The target was a tyrosine phosphatase from Lysobacter, possibly a single domain of the enzyme.

Target sequence: MAIRELLASSGLPVDDLDTSAIEWWVADREGELAGVVGLERHGQAGLLRSLAVNDRIRGGGLGRRLVERIELHARAQGLSQLVLLTQTASDFFSRLGYERVERQTIPAAVRDSAQFRSICPASAACMRKYLSGFEGS

Starting minibinder sequence: DPNIEVYAELVGEKEVEENGKKVRKYLYGIRQYDKKTGKIRYRVLVIVFGEPEEEEGDIRIYKVKLYWGKAKDLEELRRLAEEYKEKYLN

Co-folded model of the target and the binder:
Amino acid sequence: MAIRELLASSGLPVDDLDTSAIEWWVADREGELAGVVGLERHGQAGLLRSLAVNDRIRGGGLGRRLVERIELHARAQGLSQLVLLTQTASDFFSRLGYERVERQTIPAAVRDSAQFRSICPASAACMRKYLSGFEGS
Amino acid sequence: DPNIEVYAELVGEKEVEENGKKVRKYLYGIRQYDKKTGKIRYRVLVIVFGEPEEEEGDIRIYKVKLYWGKAKDLEELRRLAEEYKEKYLN
């Protein structure tokens, strides 16, 4: 297992976040790290963190599979929406049903997180996907 | 982040059986160098793998547990790594 390479070169965070609030999934392909994603819960919203997929691994759709795994987990947890900030992957998330939104439309609990307040650049796109039937009342 | 260099050293590794299931545990000492500020941040990390939640083709997806600890310098990093080894790896 190339866990050291994961930590040195991938998107697995090594910053000052409270890890008890973040759940992590790792994808492995034949003993090699293929991808990683995290979910940070804020009330009834989830914040997607640190999606990374190894570019050298062929077999398309791994990013989609990781996001779909997270969505399945979030629905089982009763979360109503997933939110993320991205500089480079907005097209990818759009294909998965996420929409660009203004940051002020995001629940306050998410907006007050370290990622929204200080870690990600203000220019990063904010995207959201509602997870349940959209009976928005 | 292109301005962050990450150096990770495997400090401990253990495989155990818990409730009839294989669990693999890895302990890393981590140094992060921020090129913009010149700061070095020191961390320990324990990663715990259980059995995969999903297998399809040659891909396995695991939900993992991470335990992070912060240290202010190398001396504290070494001490914290020993503490985490005892606490999480036995």
């Amino acid at each position: 297992m190339a866990i050291r390479e994961l930590l040195a070169s991938s998107g697995l965070p090594v910053d000052d976040l409270d890890t008890s609030a973040i759940e992590w999934w790792v994808a492995d392909r034949e003993g090699e790290l293929a991808g990683v994603v995290g979910l940070e819960r804020h009330g009834q919203a989830g914040l997607l963190r640190s999606l990374a997929v190894n570019d050298r691994i062929r077999g398309g759709g791994l990013g989609r599979r990781l996001v779909e795994r997270i969505e399945l987990h979030a629905r089982a947890q009763g979360l109503s929406q997933l939110v993320l900030l991205t500089q480079t992957a907005s097209d990818f998330f759009s294909r998965l049903g996420y929409e660009r939104v203004e940051r002020q439309t995001i629940p306050a609990a998410v907006r007050d997180s370290a990622q929204f307040r200080s870690i990600c650049p203000a220019s990063a796109a904010c995207m959201r996907k509602y997870l349940s039937g959209f009976e928005g009342s | 982040d292109p301005n962050i260099e990450v150096y990770a050293e495997l400090v401990g590794e253990k495989e155990v059986e818990e409730n009839g299931k294989k669990v693999r545990k890895y302990l890393y000492g981590i140094r992060q160098y921020d090129k913009k500020t010149g700061k070095i941040r020191y961390r320990v990390l324990v990663i715990v793998f259980g059995e995969p939640e999903e297998e399809e083709g040659d891909i396995r997806i695991y939900k993992v547990k991470l335990y992070w600890g912060k240290a202010k310098d190398l001396e504290e990093l070494r001490r914290l790594a020993e503490e985490y080894k005892e606490k999480y790896l036995n």

Nothing was measured in the laboratory: every structure and every outcome below was computed.

The first candidate, R24E + E53R, was predicted to be neutral. Binder E53, on strand 4, had hydrogen-bonded to target W25, whereas arginine packed against that tryptophan, perhaps exchanging one modest interaction for another. On binder strand 2, R24 had only grazed target M1, and glutamate made no persistent contact. The starting design remained the baseline.

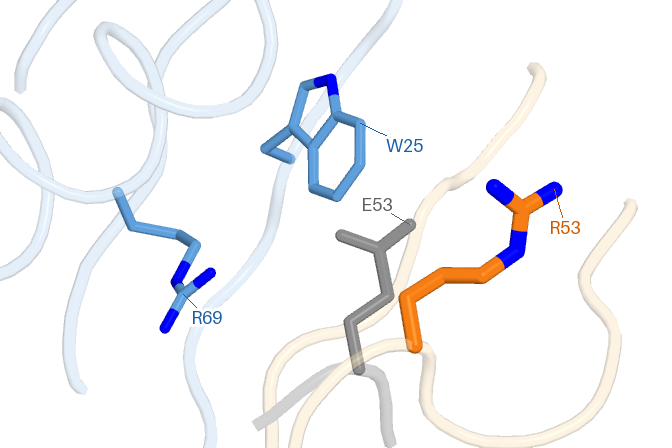
E53R near target W25 and R69, with the old side chain in gray, the new one in orange and target residues in blue. Dashes in these pictures mark polar contacts in a single prediction; the text follows the consensus of the predictions, so the two can differ.

F49I + I59R also left predicted affinity about the same and was not retained. The binder shifted, and its strand 3 residue 49 traded packing on target I3 and V26 for packing on R4. On binder strand 5, R59 still lay against target R29, reached L62 and hydrogen-bonded to the backbone of G60. It also brought a positive charge close to target R65, which may have offset those gains.

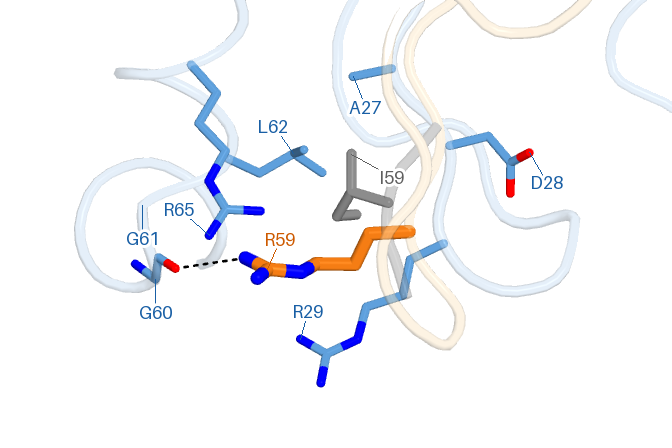
I59R with target R29, G60, L62 and R65.

Y28R + R60H was predicted to be deleterious. Binder Y28, on strand 2, had covered I3 and L7 of a target helix, and arginine found no lasting partner there. Binder H60 preserved the backbone hydrogen bond to target D28. The lost hydrophobic packing was therefore the likelier cause, although the edits were not tested separately.

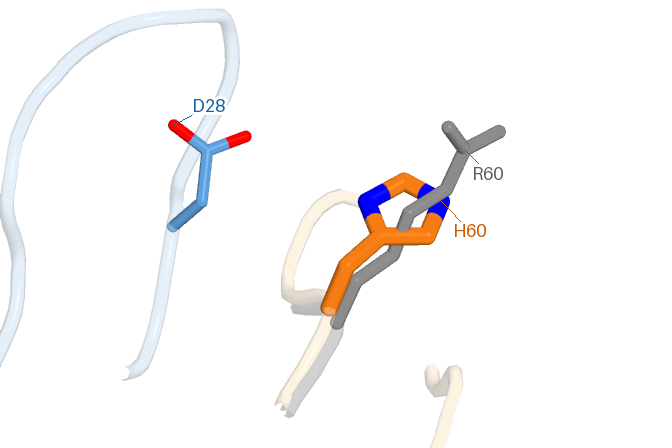
R60H beside target D28.

With R60G + W68R, predicted affinity was higher, and this candidate became the baseline. Binder W68, on strand 6, had packed against target V14 and T19; arginine instead hydrogen-bonded to the backbone of target L12 and L17, a role suited to its long side chain rich in donors. Binder G60 maintained the main-chain bond to target D28, while neighbouring I59 moved from target R65 to L62. Either edit could have supplied the benefit.

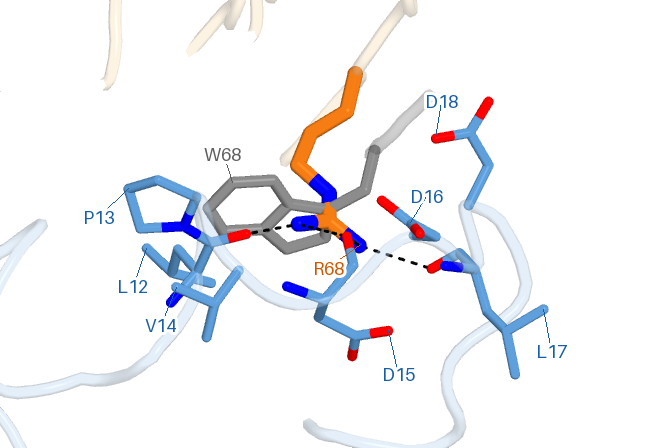
W68R alongside target residues L12 to D18.

D34N + R43P ranked far lower. Binder position 34 had no stable target contact in either form. On binder strand 3, R43 had brushed target P13 and D16, and proline packed on V14. These contacts did not explain the loss, but proline lacks an amide hydrogen and may have disturbed the binder's sheet.

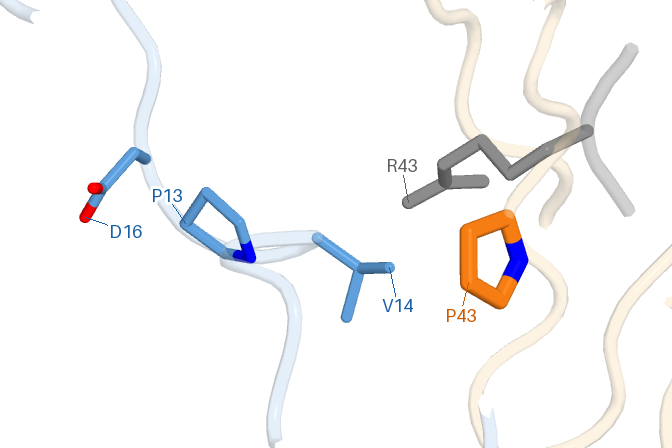
R43P with target P13, V14 and D16.

R43K + K63F was predicted to destabilize the complex. Binder K43 gave up the faint contacts of the arginine. On binder strand 5, F63 still packed against target E23 and W25 and added H73, but could not form the salt bridge that lysine had made with E23. Extra aromatic surface apparently did not compensate for the lost charge pair, though the edit at 43 may have contributed.

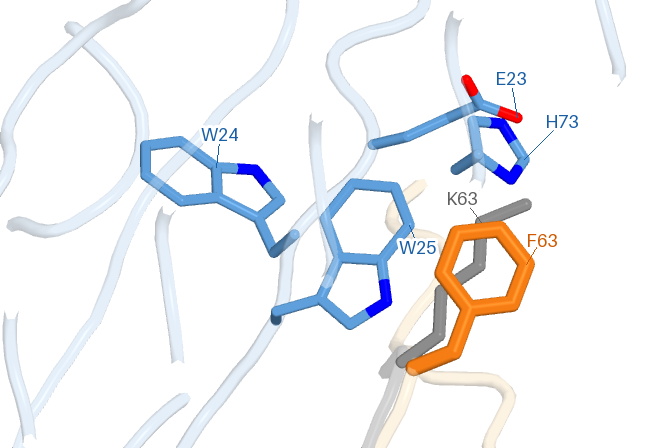
K63F with target E23, W24, W25 and H73.

Y26Q + Q32E was more likely to bind, by the model, and was carried forward. Both positions lay on binder strand 2. Q26 lightly touched target G31 and L33, where the baseline tyrosine had no consistent contact, and E32 exchanged packing on target P13 and V14 for a marginal contact with L7. Elsewhere, binder F49 gained target L33, and binder R68 lost its bond to target L17. These small changes offered no clear explanation.

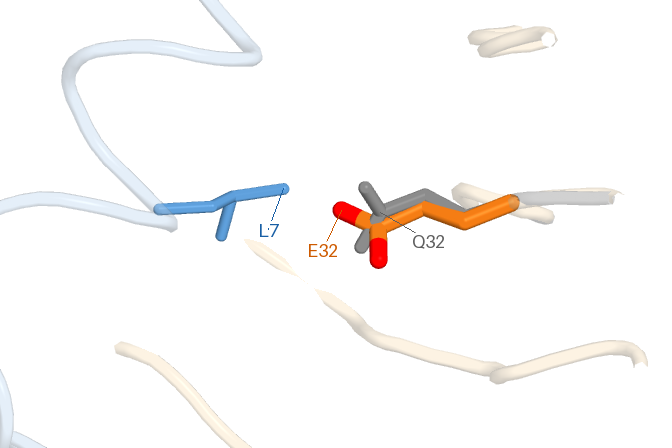
Q32E near target L7, with the old binder laid onto the new pose.

L45W + L66Y was predicted to be strongly deleterious. Binder L45, on strand 3, had skimmed target I3, L6 and L7, whereas tryptophan packed on L7 and L12. On binder strand 6, Y66 retained the leucine's contact with target W24 and also reached L12. Binder V6, however, lost target R4. Two larger rings converging on the same patch may have crowded it.

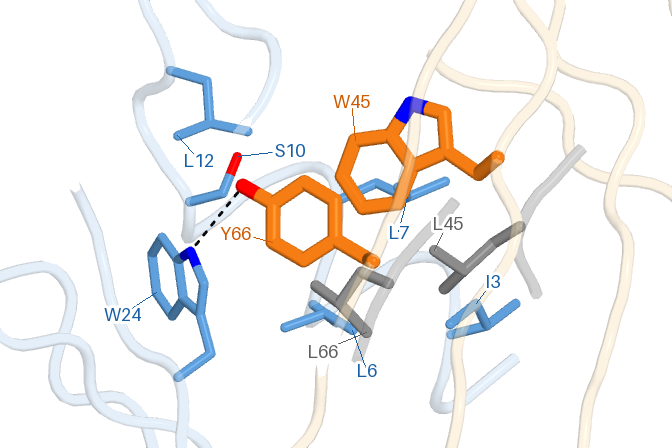
L45W and L66Y with target I3, L6, L7, L12 and W24.

For I61L + R68V, predicted affinity was lower. Binder I61, on strand 5, had bridged target strand residues W25 and A27 and helix residues R65, L66 and R69. In a shifted pose, leucine held only A27 and R65, suggesting that the β-branched shape of isoleucine mattered. Binder V68 packed on target L17 and D18 in place of the arginine's light contacts around L6 and S10, and its side chain could donate no hydrogen bonds.

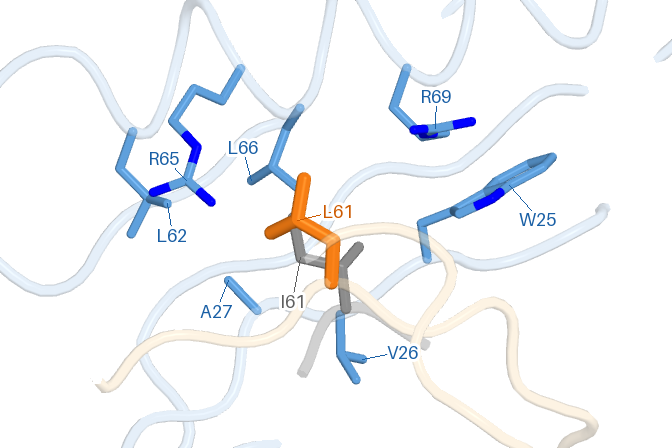
I61L among target W25, A27, R65, L66 and R69.

I4S + I47F ranked lower. On binder strand 1, serine lost the slight contact of I4 with target R4. On binder strand 3, I47 had only grazed target L6 and L33, while phenylalanine packed on I3 and V26. Binder V6 and I30 meanwhile lost target R4 and L7, respectively, so the ring may have gained its contacts at their expense.

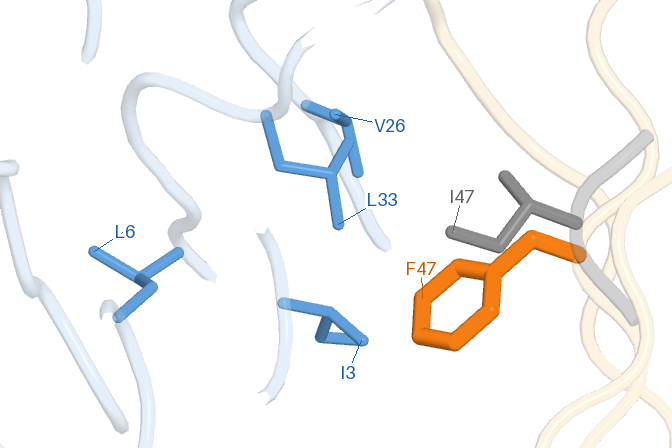
I47F with target I3, L6, V26 and L33.

F49R + V64W was much less likely to bind, by the model. Binder F49 had covered target V26 and L33, a nonpolar surface with which arginine made no sustained contact. In the loop after binder strand 5, W64 kept the backbone bond to target W24 and the packing on V26, but its side chain left W24 for L6. Since isoleucine had been tolerated at 49, that position probably required hydrophobic character more than a ring, although the bulk of W64 could also have been costly.

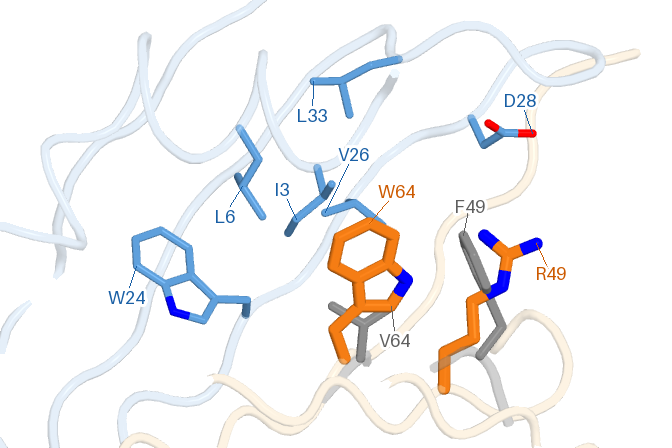
F49R and V64W with target L6, W24, V26 and L33.

I47Y + G60A was predicted to be deleterious. Binder Y47 packed on target R4 and L7 and hydrogen-bonded to the R4 backbone, while binder A60 kept the main-chain bond to target D28. The pose shifted, however, and binder V6 and Y28 lost their packing on target R4 and I3. A salt bridge between binder R24 and target D28 also disappeared. As with phenylalanine, a ring at 47 may have displaced existing contacts.

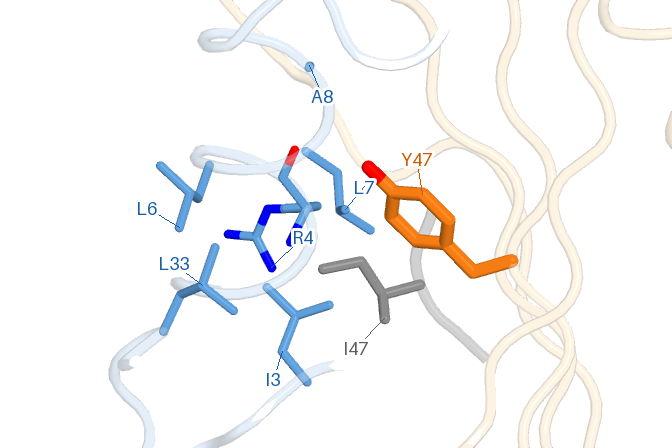
I47Y with target I3, R4, L6, L7 and L33.

I59A + I61Q ranked far lower, and no reliable binding pose was obtained. Binder I59 had packed on target R29 and L62, and binder I61 between the target's strand and helix. Shortening one side chain and making the other polar plausibly removed much of the hydrophobic anchoring of strand 5, but new contacts could not be assigned.

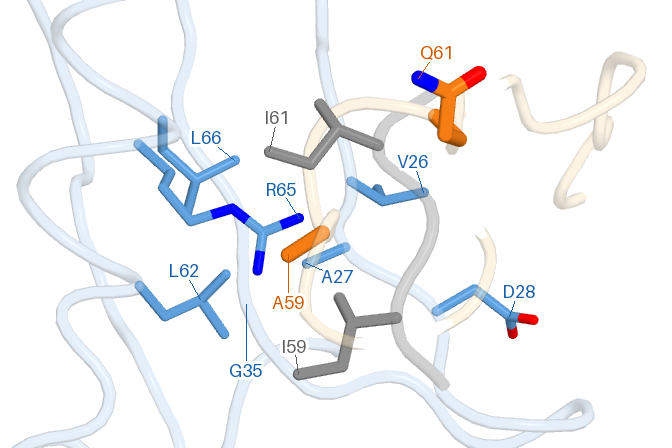
I59A and I61Q near target A27, L62, R65 and L66, with the variant laid onto the earlier design's pose.

G60V + Y84N lowered predicted affinity. Position 84, in the binder's helix, made no regular target contact before or after. Binder V60 kept the backbone bond to target D28, but binder I59 slipped from target L62 back to R65, and binder F49 lost target L33. Together with the alanine result, this suggested that glycine let the strand settle more favorably, although an effect of N84 on the fold remained possible.

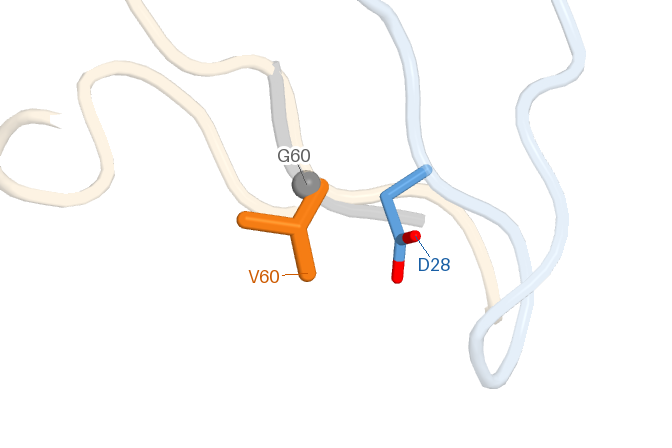
G60V beside target D28.

E54P + I61Y was predicted to destabilize the complex greatly. Binder E54, on strand 4, had formed salt bridges with target R65 and R69, and proline abolished both. Binder Y61 kept target A27, L66 and R69 and reached L62, but lost W25 and R65 as the pose shifted. Lost charge pairing, a proline within a strand and an oversized ring could each have contributed.

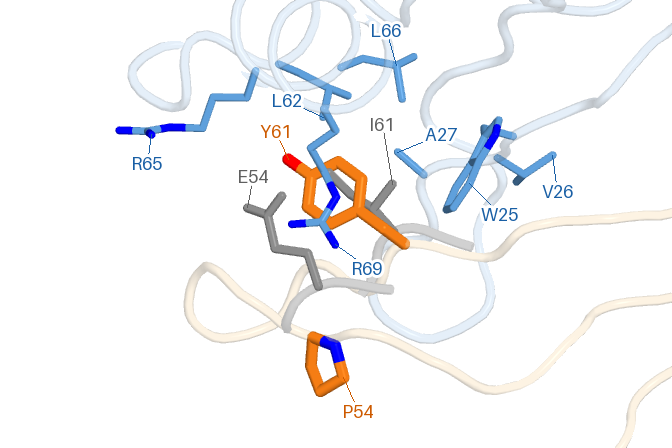
E54P and I61Y with target W25, A27, L62, R65, L66 and R69.

E13V + E56R was predicted to be beneficial and became the baseline. Binder position 13, on strand 1, had no steady contact with the target as either residue. On binder strand 4, E56 had by then only brushed target R65, whereas R56 packed against it. Arginines can stack despite their like charges, which may have helped. Binder D1 also gained a hydrogen bond to target R4 involving the backbone, so the source of the benefit was uncertain.

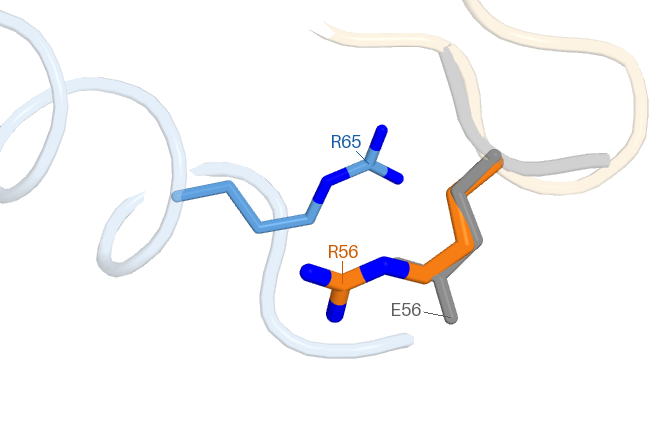
E56R beside target R65.

The best design overall thus carried E13V + Y26Q + Q32E + E56R + R60G + W68R. It ranked far higher than the starting design, and its interface was predicted with confidence.

Final minibinder sequence: DPNIEVYAELVGVKEVEENGKKVRKQLYGIREYDKKTGKIRYRVLVIVFGEPEEERGDIGIYKVKLYRGKAKDLEELRRLAEEYKEKYLN

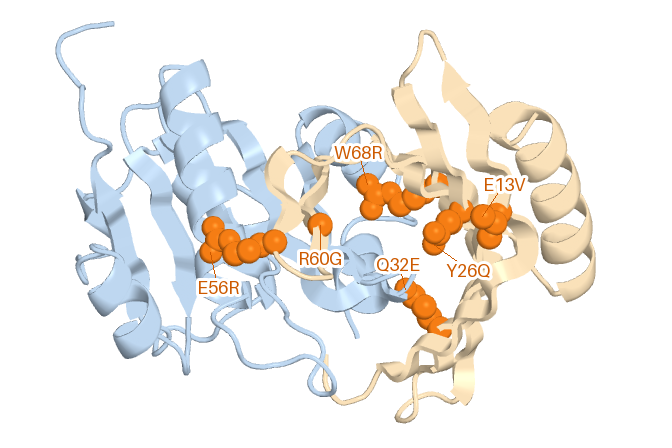
The final complex, with the target in pale blue, the binder in pale orange and side chains that differ from the start as orange spheres.

The predictions favored a binder that extended the target's sheet, with backbone bonds from binder positions 60, 62 and 64 to target D28, V26 and W24. Glycine was preferred at binder position 60, and isoleucine at 61, against target A27 and L66. Position 59 appeared to need enough length to reach target R29 and L62. Hydrophobic binder residues Y28, I30, I47, F49, V64 and L66 covered the patch formed by target I3, L6, L7, W24, V26 and L33. Around these contacts, the predictions favored binder E54 near target R65 and R69, binder K63 opposite target E23, binder R56 against target R65, and binder R68 donating hydrogen bonds to the target's L6 backbone and S9.

Because all edits were paired, these preferences remained inferences. The predictions argued against proline in the binder's strands, arginine at hydrophobic positions 28 and 49, and large rings at 45, 47, 61, 63, 64 or 66, where new contacts repeatedly came with a lower predicted affinity.